The target was a BolA family transcriptional regulator from Hyphomonadaceae.

Target sequence: MTQHHKETQLKMPQPNDRLSRIRDILTGAFDPVDLEITDDSSKHAGHAGARPEGETHYTVRISSTAFQGLNRVQMQRAVLKALEPEFNTGLHALALHAKAA

Starting binder sequence: GIEFFELEDLNEEIKEKLKKEYGIEGVVAELNENGIFTLSLPVEGEDPTYLAFAVPLSELSEEQKEIIKKMAREFAEDPEEIIKILEQ

Folding the sequences together gives this model.
């Protein structure tokens, strides 16, 4: 919210938006060949209980050699485990398309 | 692509659509101890999509718990594991 306007709250110099954090997490964990992250939060703003801050709904498409030998459930579990901190801080829903490269 | 469902939208109509159009394959519904509920959904022309939701277990309403239990009984490989998590 205030990242671009305020630098004055400088106790948070790290990437401040969820998309950037998801990219950093998945890049570090899986070194993907392809990674596409879409913030779908605006598509769900009218739903009951919608989060006022947004940054709640994402679609991730990821391909990685780290997924070789894993079945789809194992790929899903690996990605969800890596993103667990984001689920704990407001990530509400994730659509995931994962495949081996 | 697939369109997101909110948890409260997983009613009998959606459940019937999932059952009739996609069948029951692999992991269709799973809930872990960290409050992440997942569904495995095939999408037209693509590999199956997984939808994961944060379901803060202590904040779930009784209505939401009943929705998750109904999905678990229809689609999960181990419905009792999911029910146990919801009722702890």
């Amino acid at each position: 919210m205030t990242q671009h306007h305020k630098e004055t709250q400088l106790k948070m110099p790290q990437p401040n938006d969820r998309l950037s954090r998801i990219r950093d997490i998945l890049t570090g964990a899986f070194d993907p060949v392809d990674l596409e992250i879409t913030d779908d939060s605006s598509k769900h703003a009218g739903h009951a209980g919608a989060r006022p801050e947004g940054e709640t709904h994402y679609t991730v498409r990821i391909s990685s050699t780290a997924f070789q030998g894993l079945n789809r459930v194992q790929m899903q579990r690996a990605v969800l485990k890596a993103l667990e901190p984001e689920f704990n801080t407001g990530l509400h829903a994730l659509a995931l398309h994962a495949k081996a490269a | 692509g697939i369109e997101f469902f909110e948890l409260e939208d997983l009613n009998e109509e959606i459940k019937e659509k999932l059952k009739k159009e996609y069948g029951i394959e692999g992991v269709v519904a799973e809930l872990n101890e960290n409050g992440i509920f997942t569904l495995s959904l095939p999408v037209e022309g693509e590999d199956p999509t997984y939808l994961a939701f944060a379901v803060p277990l202590s904040e779930l309403s009784e209505e939401q718990k009943e929705i998750i239990k109904k999905m678990a009984r229809e689609f999960a490989e181990d419905p009792e594991e999911i029910i146990k998590i919801l009722e702890q």

All structures and binding effects described here were predicted by a model, and none is an experimental finding.

## Mutant 1: V27R and N34G

When V27R and N34G were made, the binder was predicted to bind far worse, and it had no reliable pose. Its V27 had made no steady contact, whereas loop residue N34 had hydrogen-bonded to target E84. Glycine cannot supply that side-chain bond, but arginine in the first strand may also have disturbed the fold.

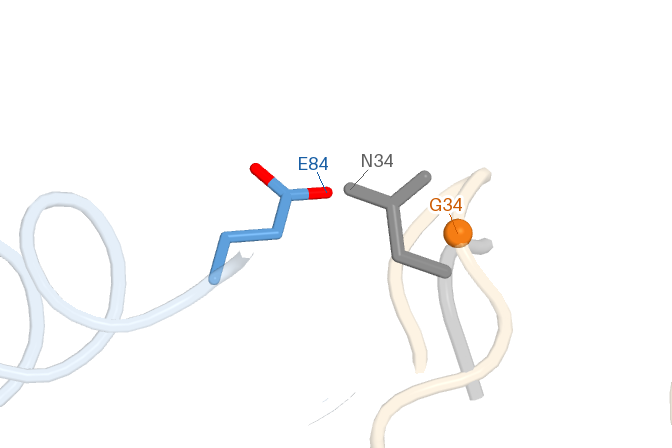
N34G beside target E84, with the old side chain in gray, the new residue in orange and target residues in blue. Throughout, dashed lines are the polar contacts of just the one model drawn; only those that persist from model to model count as bonds in the text.

## Mutant 2: F4L and E6A

Within the binder's N-terminal loop, F4L and E6A strongly disfavored predicted binding. F4 had rested against a broad target patch including H44, H57, A93 and A95, while E6 had hydrogen-bonded to target H47, H57 and H92. Alanine offers these histidines no polar partner, a plausible cost, although the pose was uncertain and neither mutation was isolated.

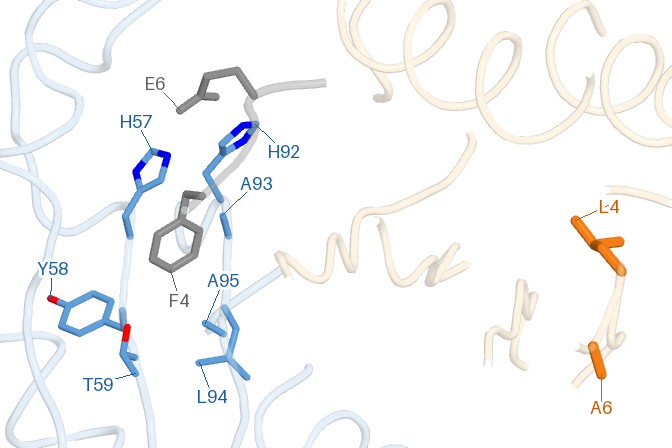
F4L and E6A overlaid on the earlier pose, near target H57, H92, A93 and A95.

## Mutant 3: E30Y, I36L and A52W

According to the model, E30Y, I36L and A52W likely diminished binding. Binder E30 had formed a salt bridge with target R77, while I36 and A52 had touched target F87 and L80, respectively. Lost charge or added bulk could have been responsible, but no dependable complex emerged to distinguish them.

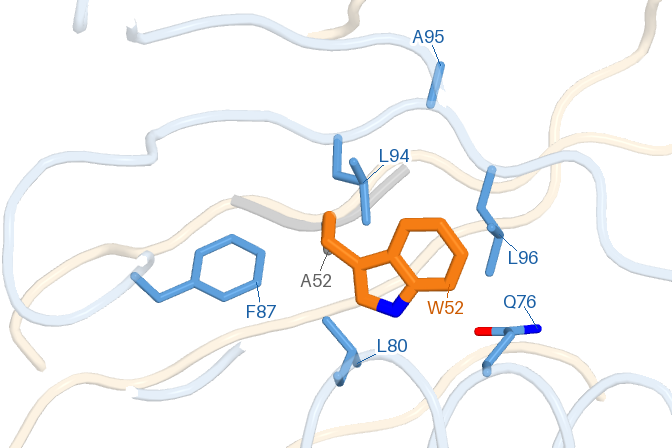
A52W among target Q76, L80, F87 and L94.

## Mutant 4: E3I

With E3I, the modelled complex seemed far more loosely bound, and the binder's placement became uncertain. Its loop residue E3 had no steady partner on the target, so the contacts did not explain the loss.

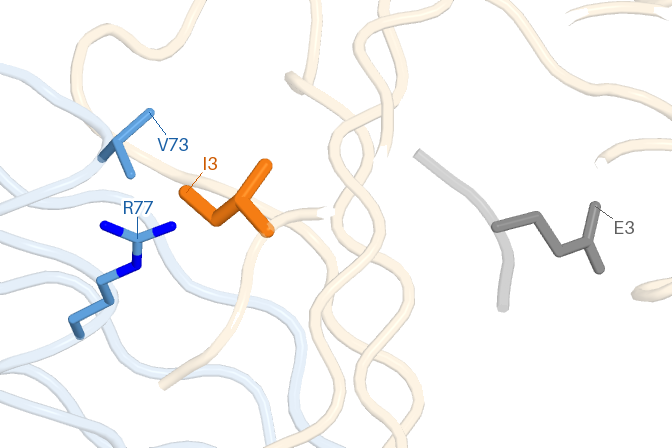
E3I overlaid on the earlier pose, with target V73 and R77.

## Mutant 5: E6Y

E6Y was notable because it greatly impaired predicted binding. It removed the binder carboxylate that had engaged target H47, H57 and H92, and left no trustworthy pose. A bulky, neutral ring was probably a poor substitute for an acid among these histidines.

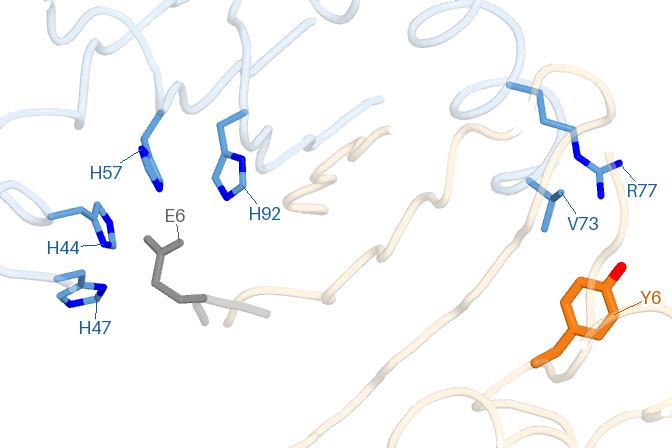
E6Y superimposed on the earlier pose, near target H44, H47, H57 and H92.

## Mutant 6: F4K

Applied to the starting design, F4K favored predicted binding and gave a new best design so far. Lysine kept none of the phenylalanine's steady contacts around target H57 and A93, and the binder shifted. Its N34 left target E84 and its I36 left target F87, while its N32 gained hydrogen bonds to target E84 and N88. The benefit may therefore have come from the repositioning.

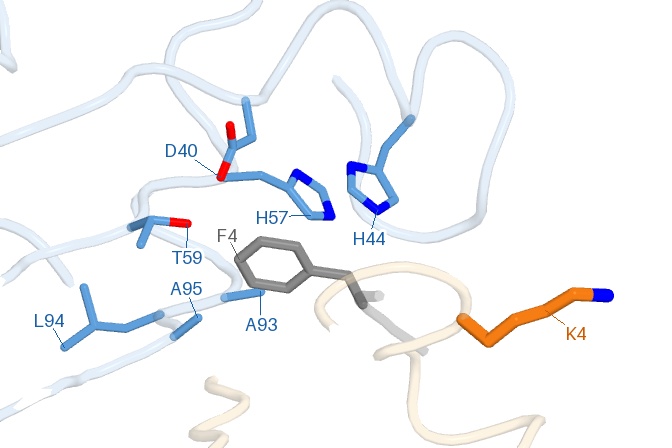
F4K with target D40, H44, H57, A93 and A95.

## Mutant 7: E6D and Y50P

When E6D and Y50P were added to the F4K design, predicted binding became far worse, with no reliable pose. Binder Y50 had lain against target R72 and Q76 and paired its backbone with target L96. Proline lacks both the aromatic ring and the amide hydrogen used in strand pairing, making it a likely culprit, though the shorter acid at position 6 may have contributed.

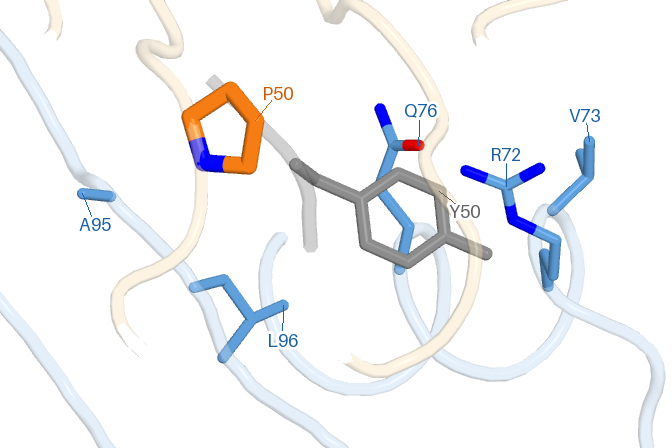
Y50P overlaid on the earlier pose, beside target R72, V73, Q76 and L96.

## Mutant 8: F5V, Y50M and A52W

Together, F5V, Y50M and A52W strongly disfavored binding in the model, which could not place the binder securely. Binder F5 had only grazed target H44, but Y50 and A52 belonged to the strand paired with target L96 and L94. Tryptophan may have been too large for the space beside target L80, although it was never tested alone.

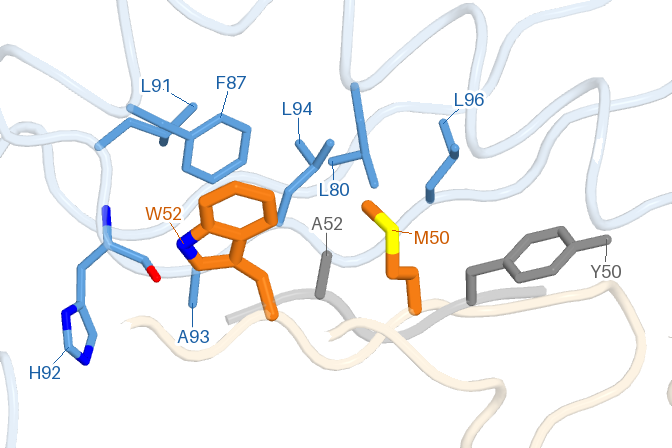
A52W and Y50M with target L80, F87, L94 and L96.

## Mutant 9: N32V, S40E and A54V

The model indicated that N32V, S40E and A54V likely diminished binding by a wide margin. Binder N32 had hydrogen-bonded to target E84 and N88, and binder S40 to target Q76, while binder A54 had sat against target F87. The mutations removed an amide and enlarged two small residues, and any of these changes could have produced the poorly defined complex.

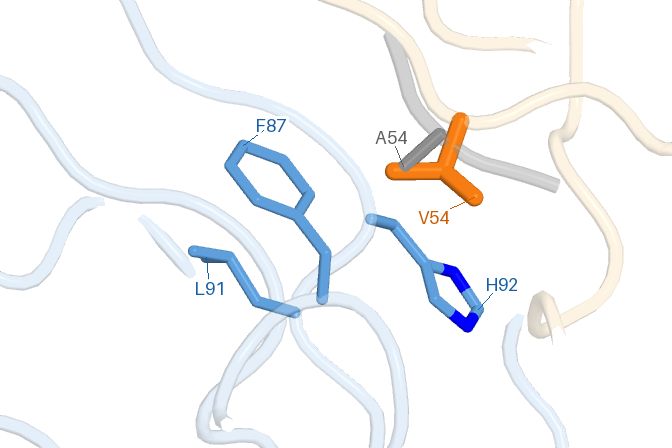
A54V beside target F87, L91 and H92.

## Mutant 10: P48E, Y50D and E81Y

With P48E, Y50D and E81Y, the computed complex seemed much more loosely bound, and its geometry was doubtful. Binder P48 had made a backbone hydrogen bond with target A98, while binder E81 had scarcely reached target R77. Aspartate at position 50 might have attracted target R72, but offered little of tyrosine's packing surface. Losing proline may also have loosened the preceding loop.

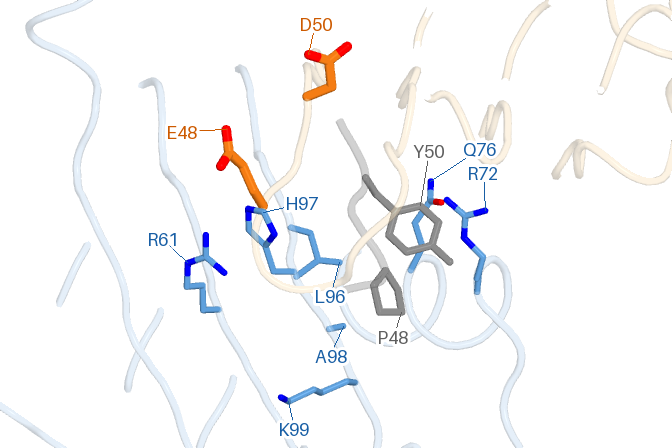
Y50D and P48E superimposed on the earlier pose, near target R72, Q76, L96 and A98.

## Mutant 11: E3I

E3I, now in the F4K design, was of interest because it again sharply impaired predicted binding. Binder E3 still had no steady contact, and the mutant gave no dependable pose, so the cause remained unclear.

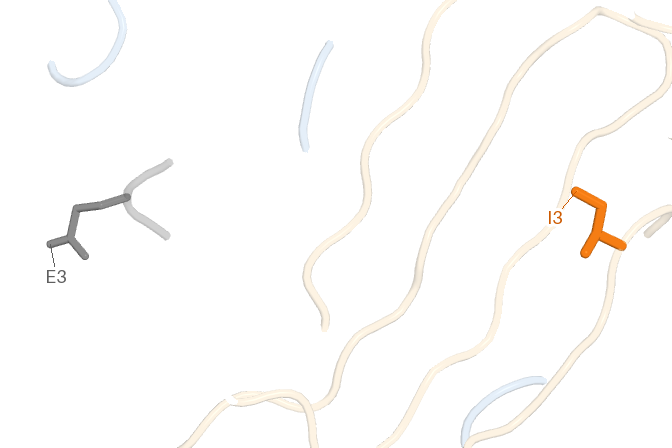
E3I overlaid on the earlier pose, with no target residue near enough to be drawn.

## Mutant 12: E6D and A54S

Applied to the best design so far, E6D and A54S disfavored predicted binding. The shorter acid kept a hydrogen bond to target H57 and gained one to H44, but lost contact with H47 and H92. Binder S54 preserved alanine's contacts with target F87 and H92. Either the rearranged bonds or a polar hydroxyl beside the hydrophobic F87 could have carried the cost.

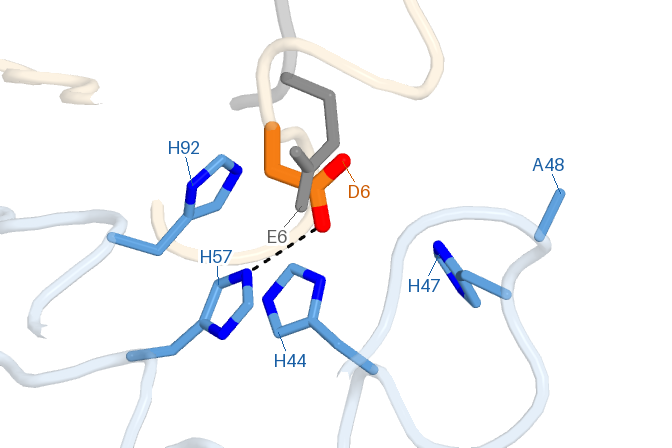
E6D among target H44, H47, H57 and H92.

## Mutant 13: E6D, P42D and V43I

When E6D, P42D and V43I were made, the binder was predicted to bind better, and all three were carried forward with F4K. Binder D42 formed a salt bridge with target R72, which proline had merely brushed. Binder position 43 lost its backbone hydrogen bond to that arginine, and D6 bonded only to target H92. The new charge pair was the most plausible source of the gain, though no mutant isolated it.

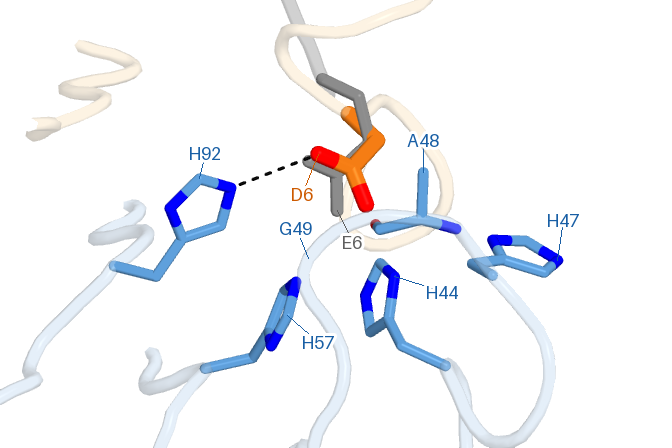
E6D with target H44, H47, A48, H57 and H92.

## Mutant 14: K4L and D9E

Within the binder's N-terminal loop, K4L and D9E favored predicted binding, and both were kept. Whereas lysine had only grazed target H44, L4 made a backbone hydrogen bond to it and nestled against target H57, A93 and A95. Binder E9, one methylene longer than the unengaged aspartate, hydrogen-bonded to target H47. These gains apparently outweighed the loss of binder E3's backbone bond to target H44 and binder E30's salt bridge to target R77.

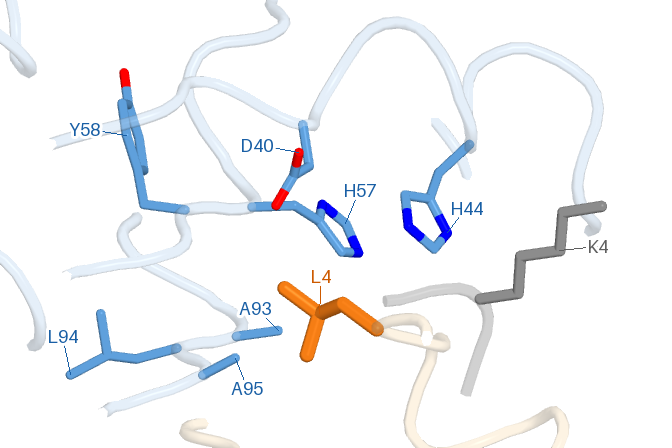
K4L with target H44, H57, A93 and A95.

## Mutant 15: E3I

By the model's account, E3I likely diminished binding greatly in this design too. The isoleucine made only glancing contact with target R77, while neighboring binder L4 lost its packing against target H57, A93 and A95. This suggested that position 3 acted indirectly, through the arrangement of the loop.

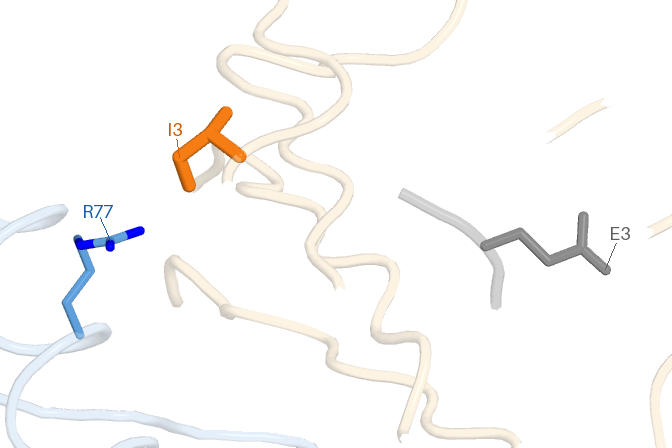
E3I near target R77, with the old binder laid onto the new pose.

## Mutant 16: F53V

With F53V, the predicted complex seemed far more loosely bound and had no well-defined pose. Binder F53 had leaned on target A93 from within the paired strand. The smaller valine may have left a gap there or weakened the strand's support within the binder.

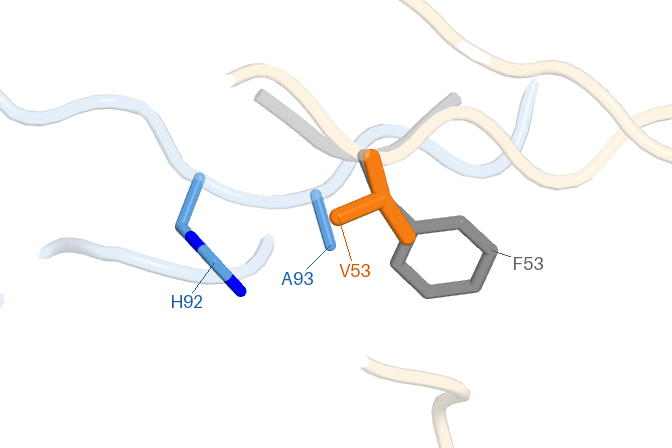
F53V beside target H92 and A93.

## The resulting design

Mutant 14 was the best overall and was predicted to bind far better than the starting design, from which it differed by F4L, E6D, D9E, P42D and V43I.

Final binder sequence: GIELFDLEELNEEIKEKLKKEYGIEGVVAELNENGIFTLSLDIEGEDPTYLAFAVPLSELSEEQKEIIKKMAREFAEDPEEIIKILEQ

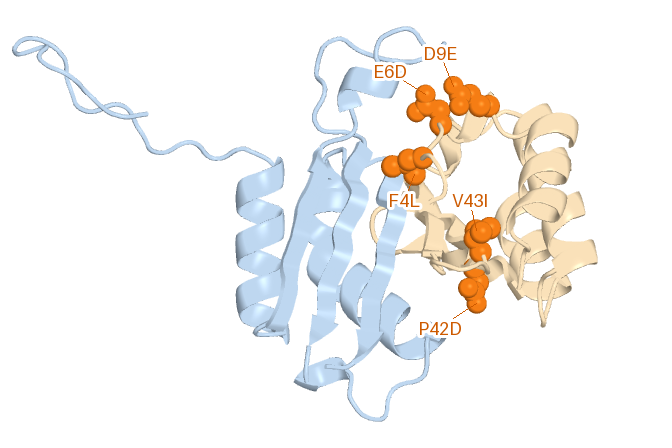
The whole final complex, with the target in pale blue, the binder in pale orange and side chains that differ from the start as orange spheres.

The predictions favored a binder strand whose Y50, A52 and A54 paired by their backbones with target L96, L94 and H92, with aromatic side chains at 50 and 53 and small ones at 52 and 54. Every mutant that altered this strand fared worse, although only F53V was tested alone. Around it, the preferred design offered polar partners: N32 for target E84 and N88, S40 for target Q76, and an acid at 42 for target R72.

In the binder's N-terminal loop, the predictions favored acids at 6 and 9 facing the target's histidines. Position 4 depended on context: lysine surpassed phenylalanine, and leucine accompanied a gain with D9E but a loss with E6A. The changes to avoid, on these predictions, were isoleucine at 3, removal of the acid at 6, valine at 53 and, less certainly, proline at 50 or added bulk at 52 and 54.